# Side-chain changes in a nanobody designed against FlgA

The target was FlgA from Rhodobacterales, a protein that helps assemble the P-ring of the flagellar basal body. The site lay mainly on strands and loops in its C-terminal half, where hydrophobic and small polar residues were bordered by charged ones.

Target sequence: MQRLVLLCLAAFLAAPPARAGTVVPARPIRGQSILTAGDLTLSDADTPGALSSIEEAVGKEAKVTLYTGRPILVNQIGEPALVERNQLVRMTYADGRLSITAEGRALDRAGVGEEVRVMNLTSRQVVTGQVTPRGGVMVAR

Starting nanobody: DVQLVESGGGLVQPGGSLRLSCAASESISGIRFLAWYRQGPGEQRELVAVINSGGLTDYADSVKGRFTISRDNAKNMVYLLMSNLRPEDTAVYYCNRRTSGPWGQGTQVTVSS

Backbone model:
Amino acid sequence: MQRLVLLCLAAFLAAPPARAGTVVPARPIRGQSILTAGDLTLSDADTPGALSSIEEAVGKEAKVTLYTGRPILVNQIGEPALVERNQLVRMTYADGRLSITAEGRALDRAGVGEEVRVMNLTSRQVVTGQVTPRGGVMVAR
Amino acid sequence: DVQLVESGGGLVQPGGSLRLSCAASESISGIRFLAWYRQGPGEQRELVAVINSGGLTDYADSVKGRFTISRDNAKNMVYLLMSNLRPEDTAVYYCNRRTSGPWGQGTQVTVSS
Repeated sequence: MQRLVLLCLAAFLAAPPARAGTVVPARPIRGQSILTAGDLTLSDADTPGALSSIEEAVGKEAKVTLYTGRPILVNQIGEPALVERNQLVRMTYADGRLSITAEGRALDRAGVGEEVRVMNLTSRQVVTGQVTPRGGVMVAR
Repeated sequence: DVQLVESGGGLVQPGGSLRLSCAASESISGIRFLAWYRQGPGEQRELVAVINSGGLTDYADSVKGRFTISRDNAKNMVYLLMSNLRPEDTAVYYCNRRTSGPWGQGTQVTVSS
């Protein structure tokens, strides 16, 4: 009956509190490649707009070539592309109570949840939408 | 900036249901996209459901048919109704308007027998 209290003997290897720091490449990273933990390290620099968490970076796509030791800015990485530039995509609009679909051409490379510019192939108008989990583009109307 | 606070998580058995809530600090009626994301242990954060200002929705394949996102602009709330839950749905769930963050604390959902 007295053994219930002894469950707390598991040693916690408490991680130190995360420091504010800057994520930098440990080696050159080509654009459009996927970041891995081995590609990244922390620097003590405090650069505005820079990425501060390796865990948030792993699995993201480099939007541009990233150079060893240079702070990685948040806008230099993104979701792995699900939509490629020039890809034909299904666009979905709301118009009152109606759901309308149209065909468009993506003008940007973008991953799920990211905004993308799309040219409506019928109207030739460029609109901004969001890449959906299924690879379409949902337009906010 | 709009603050979004998640709630409604908990422990549930496989096959169970749970409704998550996301309370906004100000009007959401002008927000074009709102979404639920989740991050399981050792996994990357994943967008699971999105709703636009017109009420159109979309879902990740892993949850389609089981999860329903909705928004109530009058109450400044976003909801995620989760049905037929599976152990792989175990995650911290986040509500956000942008995939880049910033992120709130989230709400833990644990599906375990």

Residues are numbered sequentially along each chain, not by an antibody scheme. All structures and effects were computed rather than measured, and real binding may differ.

In the starting model, the binder's Phe33 (CDR1), Asn52 and Leu56 (both CDR2) gathered around target Met138, while Thr99 (CDR3) rested on target Gly113. From the binder's framework, Leu47 lay against target Val112 and Pro133, and Arg45 formed a salt bridge with target Glu56. Each design was made from, and compared with, the best one so far, called the parent. All changes were in the binder.

## Thr99Pro

The prediction for Thr99Pro was stronger binding. Threonine at this CDR3 position had touched only target Gly113. Proline kept that contact and added target Glu79, although binder Leu56 lost contact with target Ala94. The compact ring may have fitted this surface while stiffening the loop. This design became the parent.

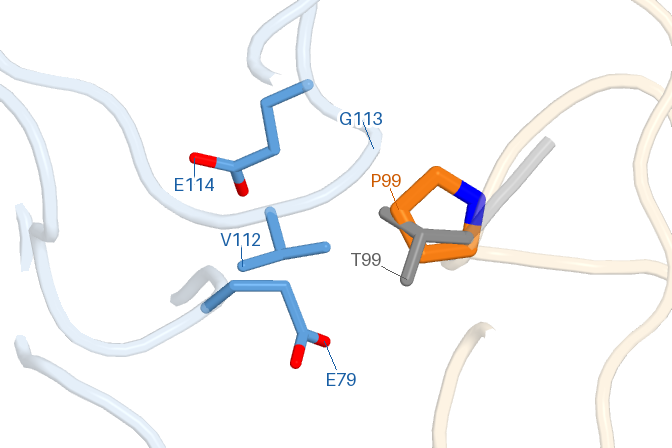
Thr99Pro near target Glu79 and Gly113, with the old side chain in gray, the new one in orange and target residues in blue. Dashes in these pictures mark polar contacts in a single prediction; the description keeps to bonds found in a majority of the models.

## Phe33Trp

Phe33Trp was classed as lowering predicted affinity. Tryptophan preserved the phenylalanine's packing on target Gly129, Gln130 and Met138 through Ala140, and added a hydrogen bond to target Glu115. However, binder Ser53 lost its hydrogen bond to the backbone of target Ala140. The larger ring may have disturbed the neighboring CDR2, and the change was dropped.

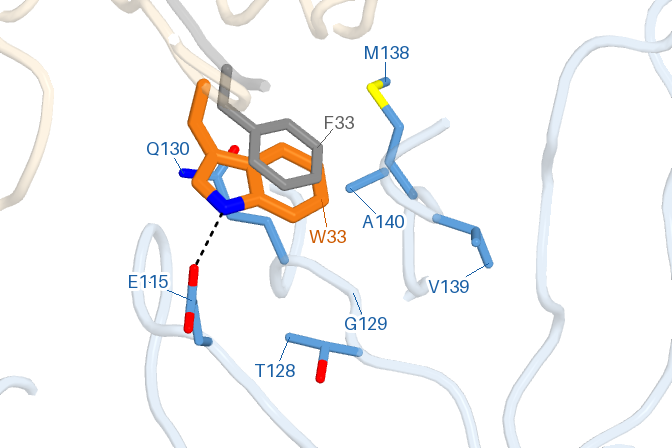
Phe33Trp among target Glu115, Gln130, Met138 and Ala140.

## Asn52Gln and Pro99Ile

Asn52Gln with Pro99Ile registered a large fall in predicted affinity. In CDR2, the longer Gln52 still hydrogen-bonded to the backbone of target Val139, but packed on Ala140 instead of Met138. Ile99 kept target Glu79 and lost Gly113. Either change could have been responsible, and neither was kept.

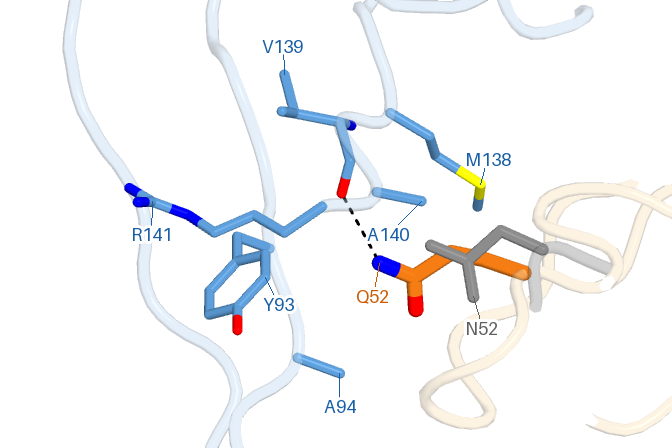
Asn52Gln beside target Met138, Val139 and Ala140.

## Arg32Gly and Arg98Lys

Relative to the parent, the design with Arg32Gly and Arg98Lys probably bound better, according to the model. In CDR1, Arg32 had formed a salt bridge with target Glu115 and leaned on Ala140, which glycine only grazed. Neither residue at CDR3 position 98 made a lasting contact.

Meanwhile, binder Asn52 gained packing on target Ala140, and binder Ser53 formed a backbone-to-backbone hydrogen bond with it. Removing the arginine may have let CDR2 settle closer, but neither change was tested alone. Both were carried forward.

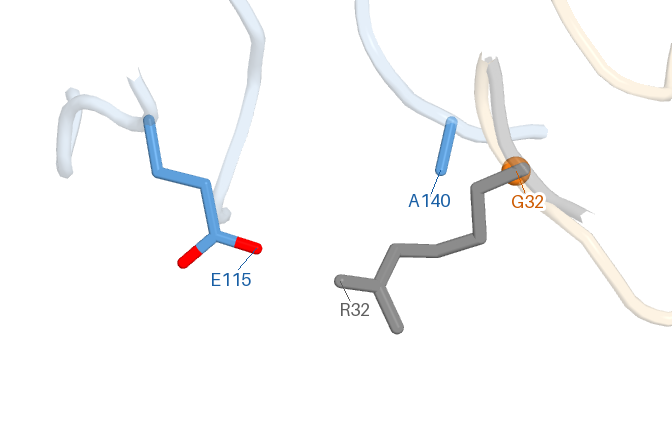
Arg32Gly near target Glu115 and Ala140.

## Ser53Arg and Leu56Met

Carrying Ser53Arg and Leu56Met, the binder was expected to form a weaker interaction than the parent did. Met56 reproduced the leucine's contacts with target Thr92, Tyr93, Ala94, Ser99 and Met138. Arg53 lacked the serine's hydrogen bonds to the backbone of target Ala140, and binder Asn52 also came off that residue. This pointed toward position 53, although a cost from the more flexible methionine could not be excluded. The parent was retained.

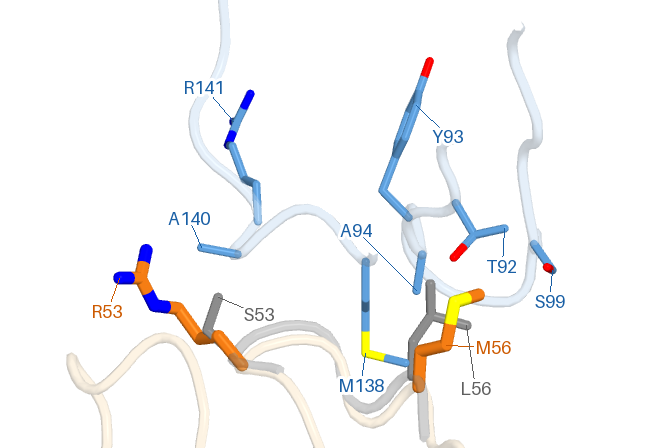
Leu56Met and Ser53Arg with target Thr92, Tyr93, Ala94, Met138 and Ala140.

## Gly54Glu

For Gly54Glu, the model called binding stronger. The CDR2 glycine had only brushed target Ala94 and Ala140, whereas glutamate packed against Ala94 and the C-terminal Arg141. Its negative charge plausibly suited the arginine, though no salt bridge was seen.

The gain came despite losses: binder Phe33 left target Gly129, and target Ala140 lost its packing with binder Asn52 and its backbone-to-backbone bond with binder Ser53. This design became the parent.

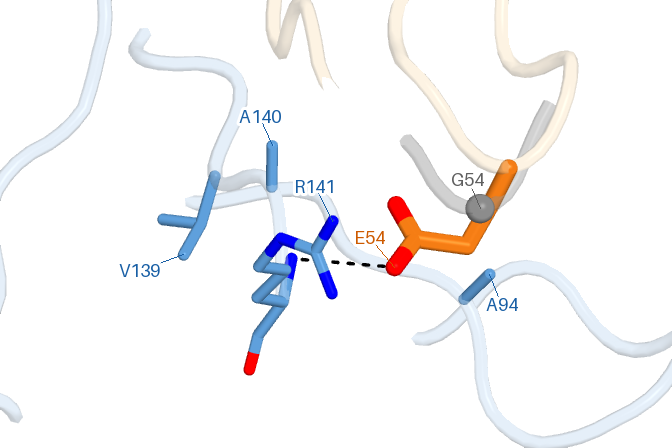
Gly54Glu near target Ala94 and Arg141.

## Pro99Gly

Pro99Gly was rated as strongly reducing predicted affinity. Where proline had packed on target Glu79 and Gly113, glycine made only glancing contact with Lys60 and Glu79. The salt bridge to target Arg134 also passed from binder Asp61 to Asp58. Losing the ring probably removed both contact surface and loop rigidity, and proline was kept.

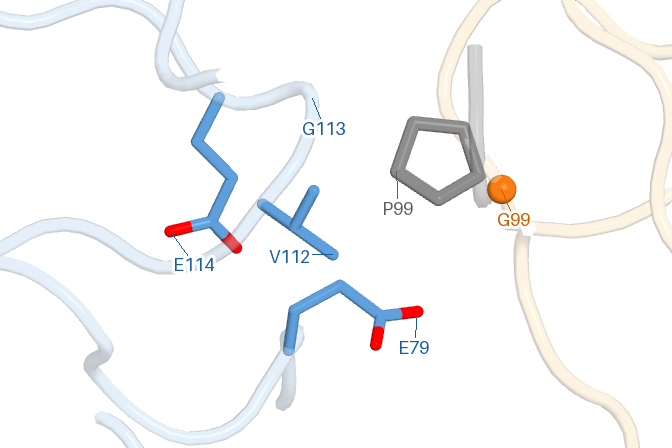
Pro99Gly near target Glu79 and Gly113.

## Leu56Asn

With Leu56Asn, computed affinity dropped sharply. Leucine had spanned target Thr92, Tyr93, Ala94, Ser99 and Met138, but asparagine reached only Met138. Binder Phe33 also slipped off target Val139 and Ala140, and binder Asn52 lost its hydrogen bond to Val139. A polar amide seemed a poor match for a patch that had held a hydrocarbon side chain. The change was discarded.

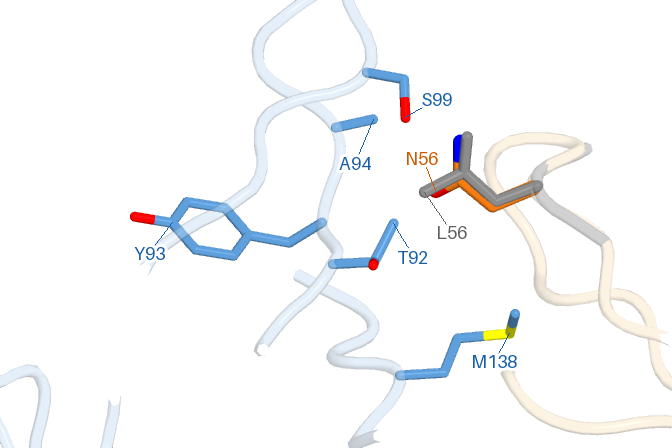
Leu56Asn with target Thr92, Tyr93, Ala94, Ser99 and Met138.

## Leu56Phe and Thr57Asn

Compared with the parent, Leu56Phe with Thr57Asn was predicted to bind less well. Phe56 kept only target Thr92 from the leucine's patch, while CDR2 position 57 stayed at the fringe of target Met138 with either residue. Binder Phe33 and Asn52 suffered the same losses as with Leu56Asn. A poorly fitting ring was the likelier cause, though it was not isolated. Neither change was kept.

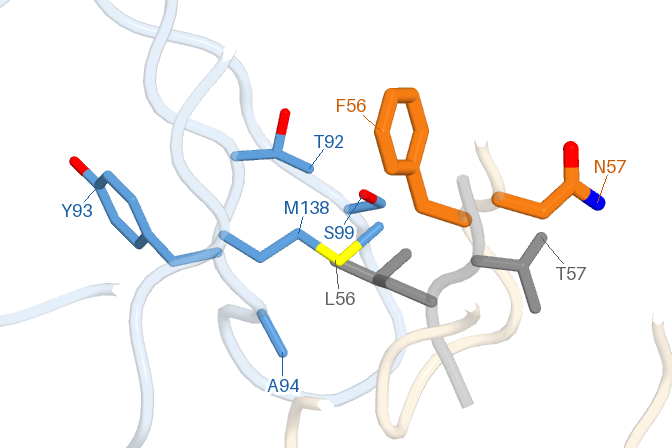
Leu56Phe and Thr57Asn with target Thr92, Ala94 and Met138.

## Gly30Asp

With Gly30Asp, the modelled interaction roughly matched that of the parent. Neither glycine nor aspartate at this CDR1 position made a persistent contact, so the added charge had no evident partner. Binder Phe33 regained target Gly129 and binder Ser53 regained a hydrogen bond to target Ala140, without net benefit. The parent stood.

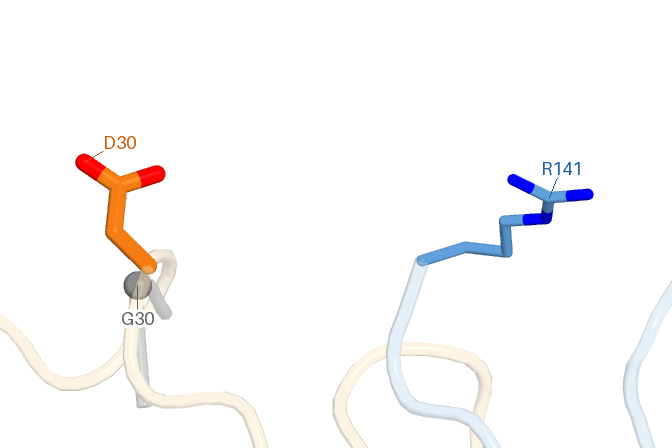
Gly30Asp shown with target Arg141.

## Leu56Ile

The prediction for Leu56Ile was weaker binding. Isoleucine retained most of the leucine's patch but missed target Ser99. Binder Phe33 lost target Val139 and Ala140, and the salt bridge from binder Arg45 to target Glu56 disappeared. Because these side chains are isomers, the result suggested that branching mattered as well as hydrophobicity. Leucine was retained.

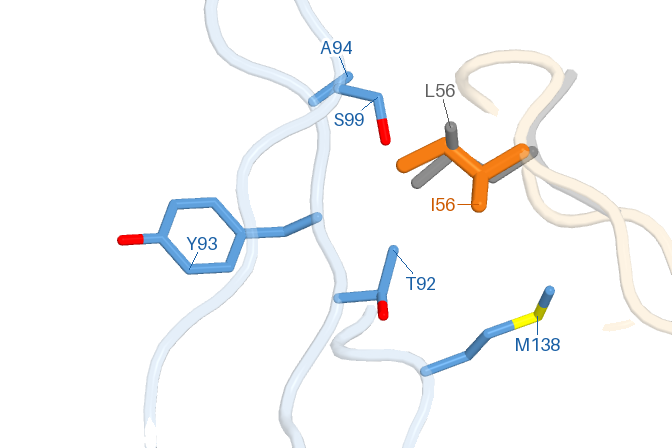
Leu56Ile with target Thr92, Tyr93, Ala94, Ser99 and Met138.

## Gly30Ala and Pro99Lys

Gly30Ala with Pro99Lys was classed as greatly lowering predicted affinity. Position 30 again made no stable contact. Lys99 formed a salt bridge with target Glu79 but gave up Gly113, and binder Arg45 lost its bridge to target Glu56. The new charge pair probably could not replace the fit and rigidity of proline, although alanine may have contributed. Both changes were dropped.

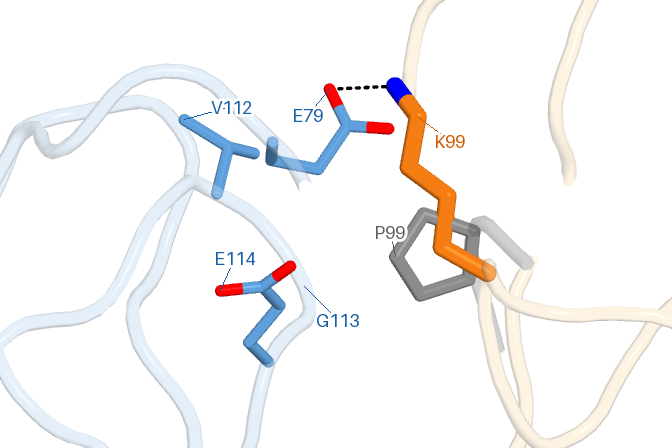
Pro99Lys near target Glu79 and Gly113.

## Phe33Gln

Phe33Gln registered a steep decline in predicted affinity. Phenylalanine had covered target Gln130, Met138, Val139 and Ala140. With glutamine, the binder adopted a different pose, in which this residue hydrogen-bonded to the backbone of target Asn86 and Leu88 and lay against Gln87. The ring therefore appeared to help anchor the original pose, and it was kept.

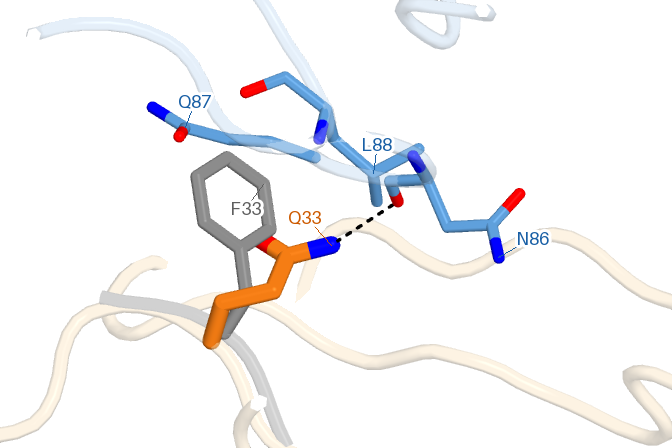
Phe33Gln with target Asn86, Gln87 and Leu88, the old binder laid onto the new pose.

## Phe33His and Tyr59Gln

Relative to the parent, Phe33His with Tyr59Gln was expected to bind far worse. Histidine kept target Gln130, Met138 and Ala140 and hydrogen-bonded to the Met138 backbone, but lost Val139. In CDR2, Gln59 only skimmed target Pro133 and Arg134, as tyrosine had. A smaller, more polar ring may have suited the surface poorly, but these modest contact differences did not explain so large a loss, and Tyr59Gln may have shared in it. The parent was unchanged.

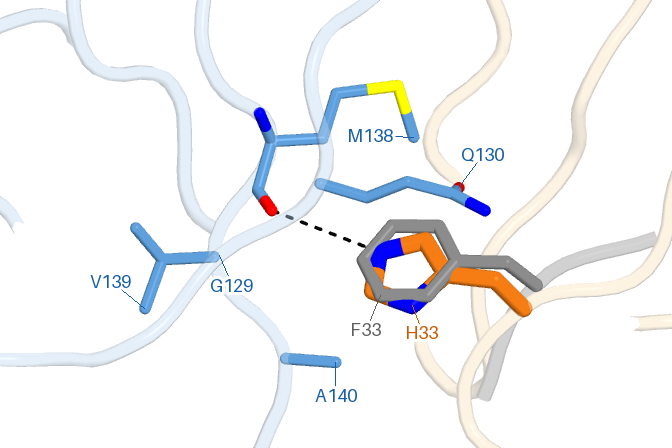
Phe33His among target Gln130, Met138, Val139 and Ala140.

## Leu56Tyr

Carrying Leu56Tyr, the binder formed a much weaker predicted interaction than the parent. Tyrosine held target Thr92 and Met138 but lost Tyr93, Ala94 and Ser99, and binder Asn52 lost its hydrogen bond to target Val139. New contacts from binder Val50, Asp58 and Arg97 did not compensate. The bulky ring probably could not sit where leucine had, and the change was discarded.

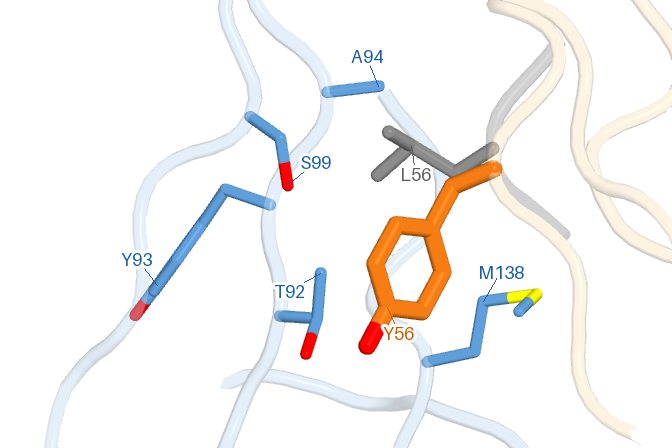
Leu56Tyr with target Thr92, Tyr93, Ala94, Ser99 and Met138.

## Final design

The best design carried Arg32Gly, Gly54Glu, Arg98Lys and Thr99Pro. Its interface was modelled with confidence, and it was predicted to bind far better than the starting nanobody.

Final sequence: DVQLVESGGGLVQPGGSLRLSCAASESISGIGFLAWYRQGPGEQRELVAVINSEGLTDYADSVKGRFTISRDNAKNMVYLLMSNLRPEDTAVYYCNRKPSGPWGQGTQVTVSS

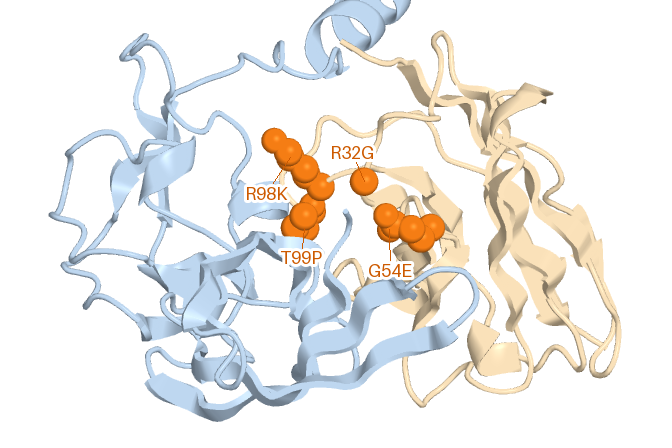
The final complex, with the target in pale blue, the binder in pale orange and side chains that differ from the start as orange spheres.

## What the predictions favored

The predictions favored closely fitting hydrophobic side chains around target Met138: phenylalanine at binder position 33 and leucine at 56. Beside them, binder Asn52 hydrogen-bonded to the backbone of target Val139. At the edges, they favored glutamate at binder position 54, against target Ala94 and Arg141, and proline at 99, against target Glu79 and Gly113. Binder Arg45, Leu47, Asp58 and Asp61 supplied further contacts but were never varied.

The predictions argued against larger or more polar residues at binder position 33, against polar, aromatic or β-branched residues at 56, and against giving up proline at 99. Longer side chains at 52 and 53 fared poorly, though only in paired changes. New hydrogen bonds and salt bridges did not make up for disturbed packing, and the starting salt bridge to target Glu115 appeared dispensable.